# Editing a minibinder against a Neptuniibacter cytochrome

The target, a c-type cytochrome from an unclassified Neptuniibacter (possibly one domain of it): MKLKMKLPLLVLPLLLGEAVYADSQATYQQKCMACHDNGVAGAPKMTDRGAWTARLAERGIEGLYTSALKGRKAMPPKGACFDCSDEQIKRVVDFMVKGN

The starting design, a 76-residue minibinder: DAMQDFLQRFYIILVSAKQSPETKREALKEAEEKVRKNPEYKEPVKELLDHFLNGEFEGGSPEIRKYVRKALKKLN

The predicted pose of the binder on its target:
């Protein structure tokens, strides 16, 4: 058995650099990606920059928040994240709009 | 988390225009079983089905809407 590495060193780097950004990305992957990666039922694809730019131009960021929080067409309220706070949903919307 | 994974897969099948009515009916039966075994699934599943019925989209044929209404009655 070899003790060439200290176990604490492997755990610490994984915690520091990614917590805040990873939270929105993880929420997207867990709750939103299933529809927004493939355009299910008319969902604007995460990779379709023009779709997000057009929606932002039409309804503004507040309109996009309202659509995500209240639901719109086939999109259910909060994208089916029933334990997400309103603030978590708004952060994911920002992530999806900016990440395009 | 197992509930999030199930709710995603379930709703995607339900709203997809490419899934057969039989596949959607099977997904509805699975959702009913999940609720029976795990009461915490009840409100999320009901909210998704209520939203499905209020929406207009290509995957929401009259046939599947009939089964969704039937499933909602069974849940409550």
């Amino acid at each position: 058995m070899k003790l060439k590495m200290k176990l604490p060193l492997l755990v610490l780097p994984l915690l520091l650099g990614e917590a805040v950004y990873a939270d929105s990305q993880a929420t997207y992957q867990q709750k939103c990606m299933a529809c927004h990666d493939n355009g299910v039922a008319g969902a604007p694809k995460m990779t379709d920059r023009g779709a997000w730019t057009a929606r932002l131009a039409e309804r503004g960021i507040e309109g996009l928040y309202t659509s995500a929080l209240k639901g719109r067409k086939a999109m259910p309220p909060k994208g089916a994240c029933f334990d997400c706070s309103d603030e978590q949903i708004k952060r994911v919307v920002d992530f999806m709009v900016k990440g395009n | 988390d197992a509930m999030q994974d199930f709710l995603q897969r379930f709703y995607i099948i339900l709203v997809s225009a490419k899934q057969s009515p039989e596949t959607k009916r099977e997904a509805l039966k699975e959702a009913e079983e999940k609720v029976r075994k795990n009461p915490e699934y009840k409100e999320p599943v009901k909210e998704l089905l209520d939203h499905f019925l209020n929406g207009e989209f290509e995957g929401g044929s009259p046939e599947i809407r009939k089964y969704v209404r039937k499933a909602l009655k069974k849940l409550n």

The site on the target combines a helical patch around Lys31, Ala34 and Cys35, a loop bearing Ala41, and a long loop running from Gly71 through Pro76 to Phe82. The binder's first helix touches all three, while its third helix lies against the long loop.

All structures and binding outcomes here are computer predictions, not measurements. Each trial makes two edits to the binder and is compared with the working design, the best one so far.

## Trial 1

The edits are Glu47Arg and His51Trp, both in helix 3. Glu47 rests on target Phe82, while His51 packs against target Gly71, Met75, Pro76 and Pro77 and hydrogen-bonds to the backbone of Lys73 and Met75.

Predicted binding is about unchanged, so neither edit is kept. Arg47 still meets target Phe82, and Trp51 preserves the histidine's contacts while reaching target Arg72. There seems to be room for a larger ring.

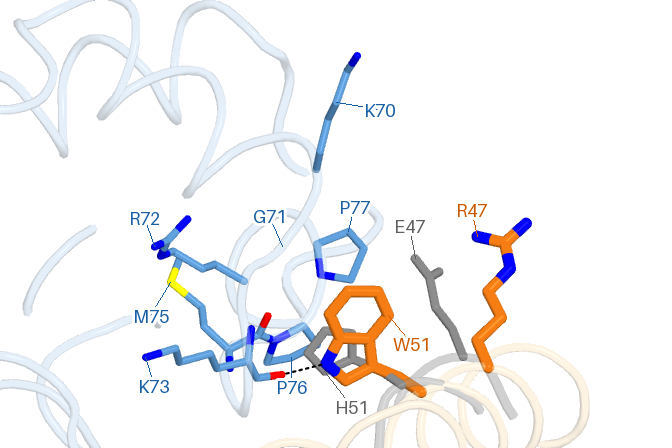
His51Trp and Glu47Arg near target Gly71 to Lys73 and Met75 to Pro77, with old side chains gray, new ones orange and target residues blue. Only one of the repeated predictions is pictured each time, with dashes for its possible hydrogen bonds; the discussion ignores those that don't recur across predictions.

## Trial 2

Tyr11Asp is paired with Leu48Val. Tyr11 hydrogen-bonds to the backbone of target Ala74 and lies against Pro76; Leu48 touches target Pro76 and Phe82.

The variant is predicted to bind worse, and its placement is uncertain. Both edits shorten side chains around target Pro76, and one introduces a charge, so either could spoil a nonpolar contact.

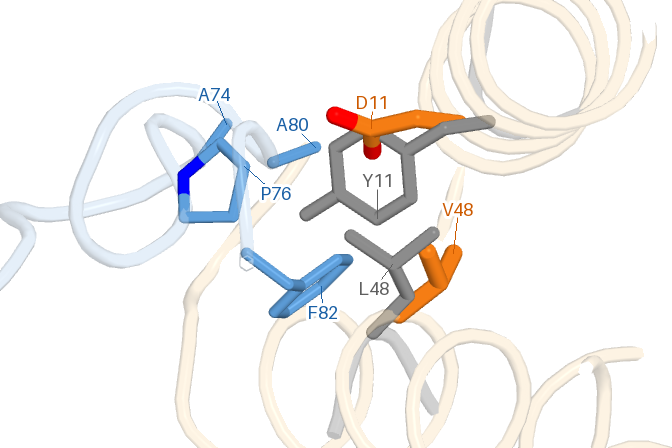
Tyr11Asp and Leu48Val laid onto the earlier pose, beside target Ala74, Pro76 and Phe82.

## Trial 3

Next come Pro44Ile and Tyr67Phe. Pro44 leans on target Phe82, whereas Tyr67, in helix 4, makes no lasting contact with the target.

The design ranks about level. Ile44 takes over the contact with target Phe82 and Phe67 stays out of the interface, suggesting that proline is not essential at 44.

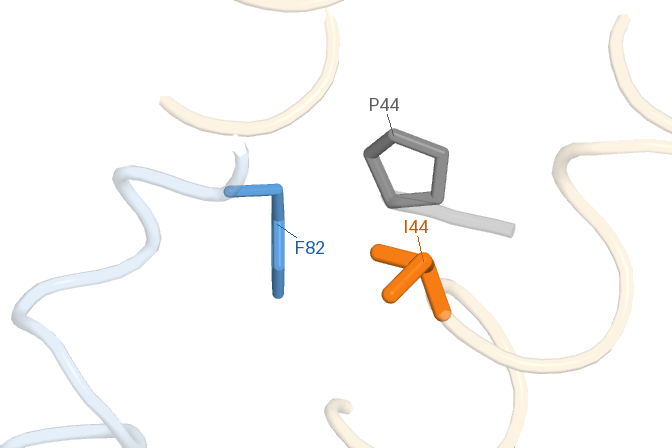
Pro44Ile beside target Phe82.

## Trial 4

Tyr11Leu and Glu47Leu replace the ring at target Ala74 and Pro76 and the acidic side chain at target Phe82.

The predicted effect is neutral, although no reliable binding geometry emerges. Leucine cannot make a side-chain hydrogen bond, but it may preserve nonpolar packing that aspartate at 11 could not.

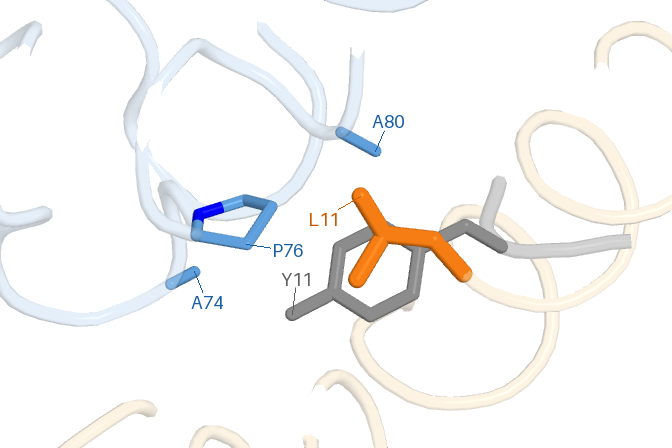
Tyr11Leu near target Ala74, Pro76 and Ala80.

## Trial 5

Leu7Glu and Gln8Asn alter neighbors in helix 1. Leu7 touches target Phe82, and Gln8 lies against target Lys31.

Predicted binding is weaker, with no dependable pose. A carboxylate may be unwelcome beside the aromatic ring, or the shorter asparagine, which is also a poorer helix former, may be responsible.

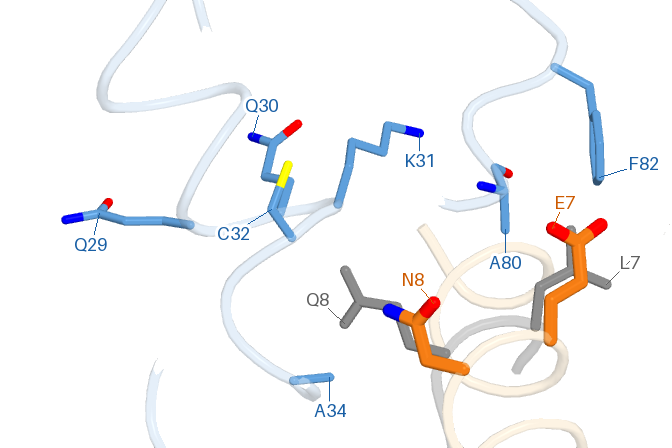
Gln8Asn and Leu7Glu near target Lys31, Ala34, Ala80 and Phe82.

## Trial 6

Gln8Leu again changes a partner of target Lys31. With it comes Phe57Ile, at a binder loop residue that touches target Ala74.

The ranking hardly moves. Leu8 contacts target Lys31 and Ala80, and Ile57 still reaches Ala74. Aliphatic side chains appear adequate in both places.

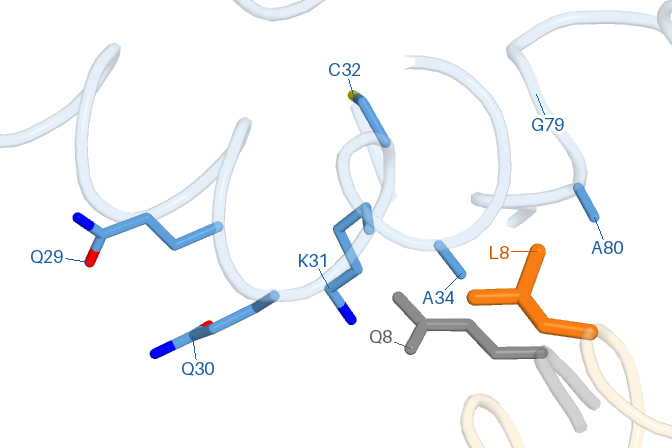
Gln8Leu near target Lys31, Ala34, Gly79 and Ala80.

## Trial 7

Pro44Gly removes the ring that meets target Phe82, and Phe57Leu replaces the one that meets target Ala74.

This variant is predicted to bind about as well as the working design. Gly44 only grazes target Phe82, while Leu57 touches target Lys73 and Ala74. Unless the edits offset each other, the contact at 44 contributes little.

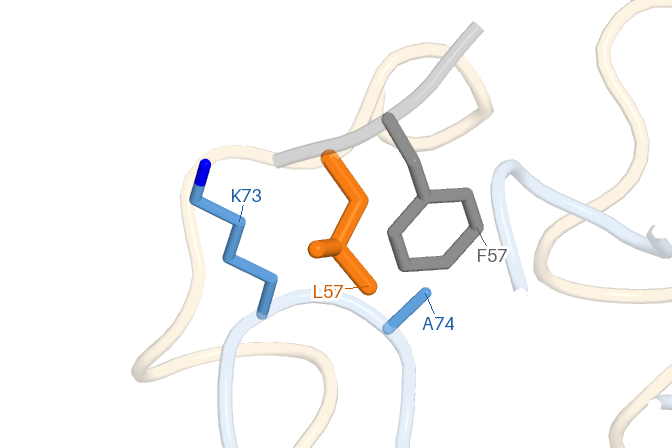
Phe57Leu beside target Lys73 and Ala74.

## Trial 8

Here the edits are Gln4Arg and Phe57Tyr. Gln4 rests against target Lys31, and Phe57 against target Ala74.

The pair is predicted to weaken binding, and the complex is poorly defined. Repulsion between Arg4 and the target's lysine is plausible, though the added hydroxyl at 57 cannot be ruled out.

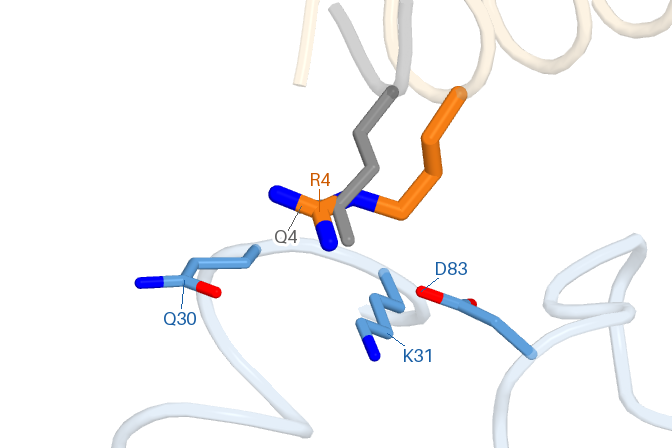
Gln4Arg near target Gln30, Lys31 and Asp83.

## Trial 9

Leu7Asn is combined with Gln8Leu, changing side chains that touch target Phe82 and Lys31, respectively.

Predicted binding stays much the same, but the binder's position is unsettled. Since Gln8Leu also appeared in a neutral pair in trial 6, Leu7 may be dispensable.

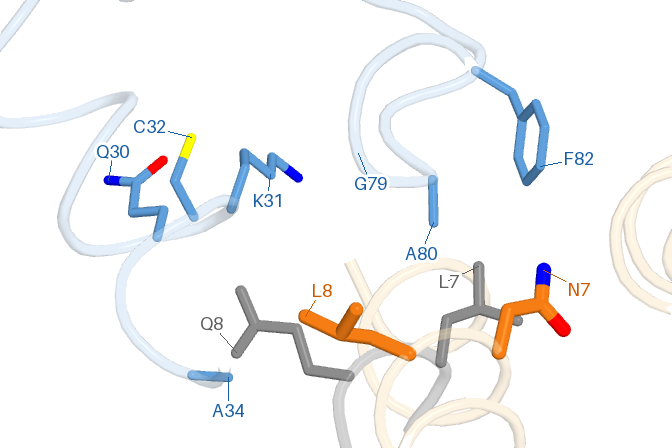
Gln8Leu and Leu7Asn near target Lys31, Ala80 and Phe82.

## Trial 10

Lys34Glu reverses a charge in the binder's helix 2, with no regular target contact. Pro44Gln changes a neighbor of target Phe82.

There is no clear predicted effect. Gln44 lies against target Phe82, Glu34 remains outside the interface, and binder Gln4 picks up target Cys81. Position 44 evidently tolerates a polar side chain too.

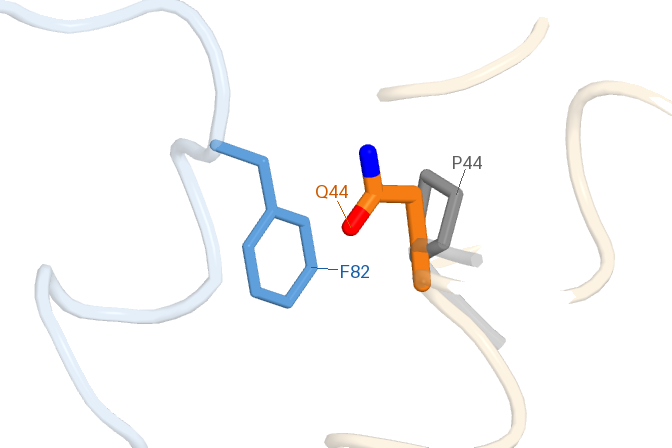
Pro44Gln beside target Phe82.

## Trial 11

Glu47Lys and Leu48Ile sit side by side in helix 3. Both original residues touch target Phe82, and Leu48 also meets Pro76.

The design ranks lower and cannot be placed with confidence. A positive charge at 47 was tolerated in trial 1, which directs suspicion toward Ile48. Like valine, isoleucine branches next to the backbone and may fit less well than leucine.

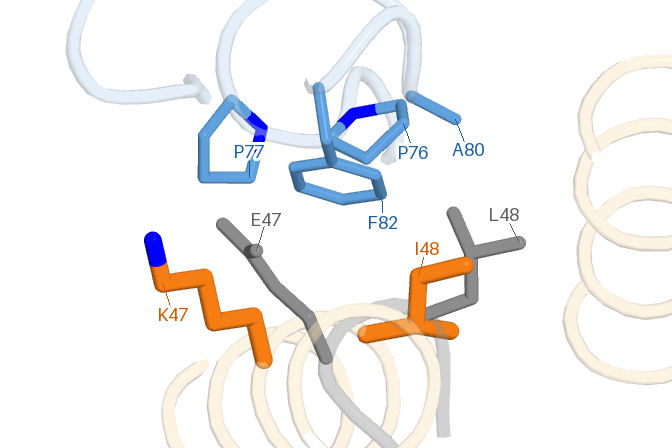
Leu48Ile and Glu47Lys near target Pro76, Pro77, Ala80 and Phe82.

## Trial 12

Leu7Asn returns, now with Leu48Ala. Both leucines contact target Phe82, and Leu48 also touches Pro76.

The predicted effect is negative, with an unreliable pose. Asn7 was tolerated in trial 9, so Ala48 is the likelier cause, perhaps because it leaves a gap between the target's two rings.

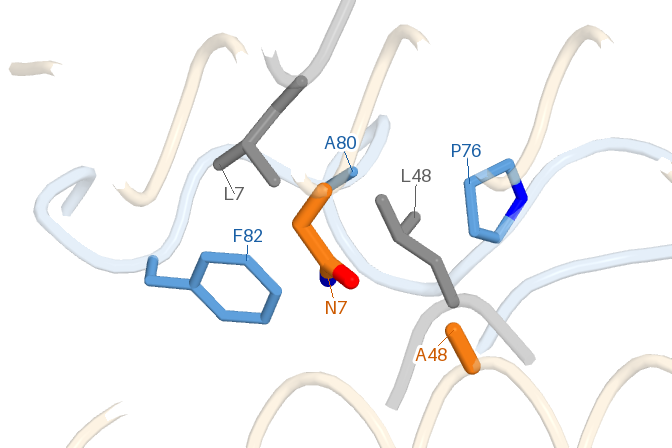
Leu48Ala and Leu7Asn near target Pro76, Ala80 and Phe82.

## Trial 13

Val45Leu changes a helix 3 residue with no consistent target contact. His51Arg replaces the ring that packs along the target's long loop and bonds to its backbone.

The variant is predicted to bind worse, and no trustworthy arrangement is found. Flexible, charged arginine may fit poorly where histidine and tryptophan both sit, although Leu45 could instead disturb the binder's own packing.

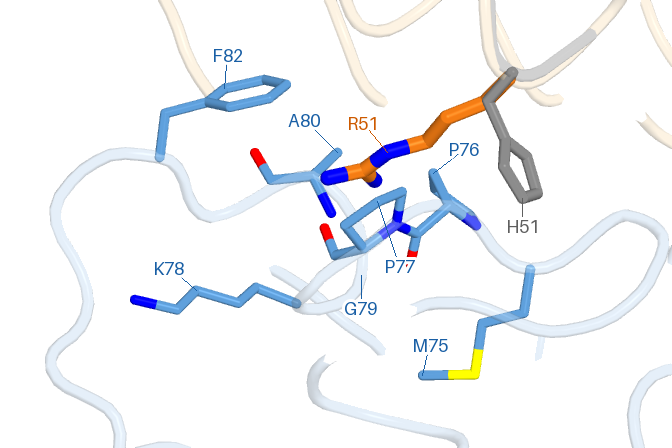
His51Arg laid onto the earlier pose, near target Met75, Pro76, Pro77 and Phe82.

## Trial 14

The edits are Val15Glu and Phe57Met. Val15, in helix 1, touches target Ala41, and Phe57 touches target Ala74.

Predicted binding is weaker, and the pose is in doubt. Other nonaromatic side chains were tolerated at 57, so a charge at 15, facing a nonpolar patch, seems the more probable problem.

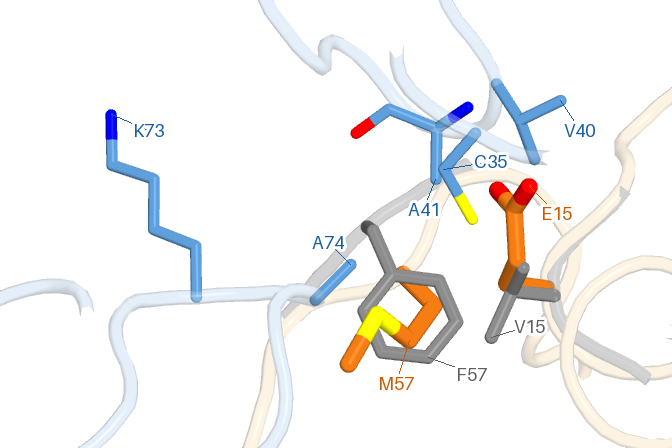
Val15Glu and Phe57Met laid onto the earlier pose, near target Val40, Ala41, Lys73 and Ala74.

## Trial 15

Tyr11Trp and His51Tyr enlarge two rings. Tyr11 meets target Ala74 and Pro76, and His51 meets target Gly71 and Met75 to Pro77; both hydrogen-bond to that loop's backbone.

This pair is predicted to strengthen binding, and the variant becomes the working design. Trp11 retains the earlier contacts and now also packs against target Ala74. Tyr51 keeps the histidine's contacts and adds a hydrogen bond to the backbone of target Arg72. Elsewhere, binder Gln4 gains target Cys81 and binder Ile12 gains target Val40, while binder Val15 loses target Ala41.

Larger rings bearing polar groups probably suit a loop that offers both nonpolar surface and exposed backbone. The two edits' shares cannot be separated.

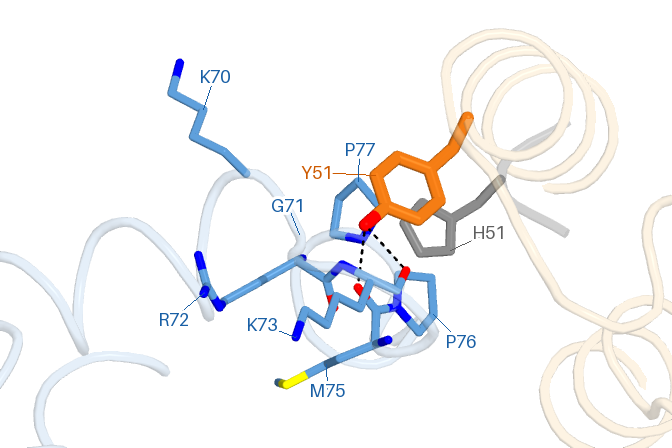
His51Tyr near target Gly71, Arg72, Lys73 and Met75 to Pro77.

## Trial 16

Gln4Phe and Glu47Gln are made on the new working design. Gln4 touches target Lys31 and Cys81, and Glu47 touches target Phe82.

Predicted binding is far stronger, and both edits are carried forward. Phe4 contacts target Ala80 as well as Lys31 and Cys81, while Gln47 stays on target Phe82. The gain comes although binder Leu7 leaves target Phe82 and binder Gln8 loses a hydrogen bond to the backbone of target Gly79.

The phenyl ring may cover the lysine's hydrocarbon stem and the nearby loop more fully. Removing the charge at 47 may also help, and neither edit is tested alone.

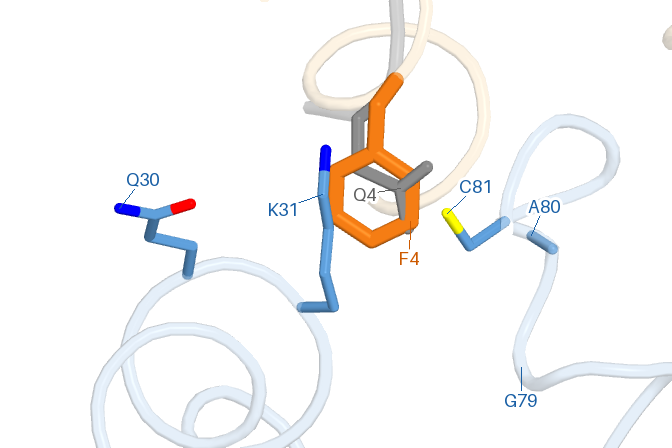
Gln4Phe near target Lys31, Gly79, Ala80 and Cys81.

## Trial 17

Gly55Ala and Phe57Ile both fall in a binder loop. Gly55 has no persistent target contact, while Phe57 now lies against target Lys73 and Ala74.

The variant ranks higher and becomes the working design. Ala55 just brushes target Lys73, and Ile57 only skims Lys73 and Ala74. Meanwhile binder Val15 gains target Ala74, and binder Tyr51 packs against target Lys73.

The edited residues' own contacts do not explain the gain. Alanine may stiffen the loop, or losing the ring may let neighbors settle closer. Phe57Ile brought no gain in trial 6, but the surrounding sequence differed.

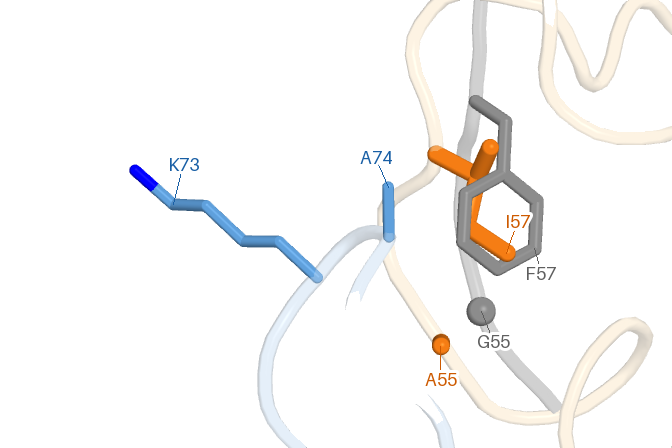
Phe57Ile and Gly55Ala beside target Lys73 and Ala74.

## Trial 18

Phe4Ile and Gln47Ile revisit two positions. Phe4 covers target Lys31, Ala80 and Cys81, and Gln47 rests on target Phe82.

The predicted effect is negative, so the working design stands. Both isoleucines touch the same target residues as their predecessors; binder Leu7 even regains target Phe82, and binder Gln8 its bond to target Gly79. Contacts alone therefore do not account for the drop. Isoleucine may cover less surface than phenylalanine, or suit either helical position poorly.

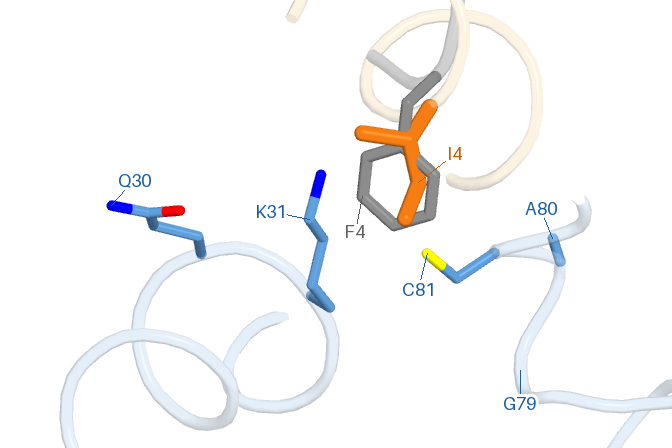
Phe4Ile near target Lys31, Gly79, Ala80 and Cys81.

## The resulting design

The best design overall comes from trial 17: DAMFDFLQRFWIILVSAKQSPETKREALKEAEEKVRKNPEYKEPVKQLLDYFLNAEIEGGSPEIRKYVRKALKKLN

It carries Gln4Phe, Tyr11Trp, Glu47Gln, His51Tyr, Gly55Ala and Phe57Ile, and is predicted to bind far better than the starting design, with a confidently modelled interface. At the edge of that interface, binder Asp1 forms a salt bridge with target Lys31 but also sits near the like-charged target Asp83.

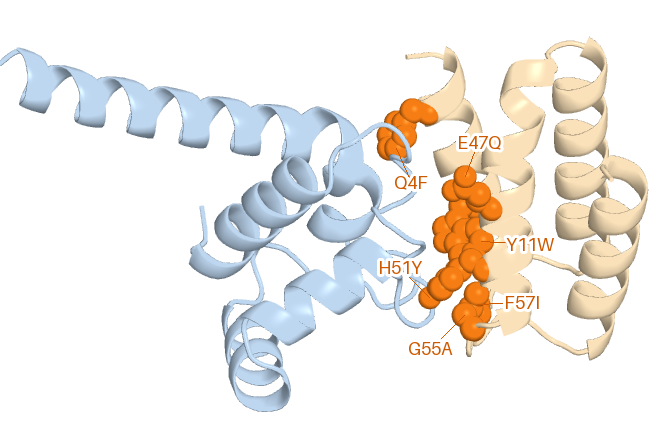
The final complex, with the target pale blue, the binder pale orange and side chains that differ from the start as orange spheres.

## What this target wants from a binder

The predictions favor aromatic side chains at three binder positions: phenylalanine at 4, against target Lys31, Ala80 and Cys81; tryptophan at 11, against target Ala74 and Pro76; and tyrosine at 51, along the target's long loop. The last two combine packing with hydrogen bonds to the target's backbone. They also favor keeping Leu48 against target Pro76 and Phe82, since every variant replacing it ranks lower.

In support, binder Ile12 and Val15 supply nonpolar contacts, and binder Gln8 bonds to the backbone of target Lys31. The favored design has neutral glutamine at 47 and alanine and isoleucine at 55 and 57, while position 44 is permissive.

The predictions argue against smaller or beta-branched residues at 48, acidic residues at 7, 11 and 15, arginine at 4 and 51, and isoleucine at 4 and 47 together. Because every edit was made with a partner, these preferences are inferences from pairs.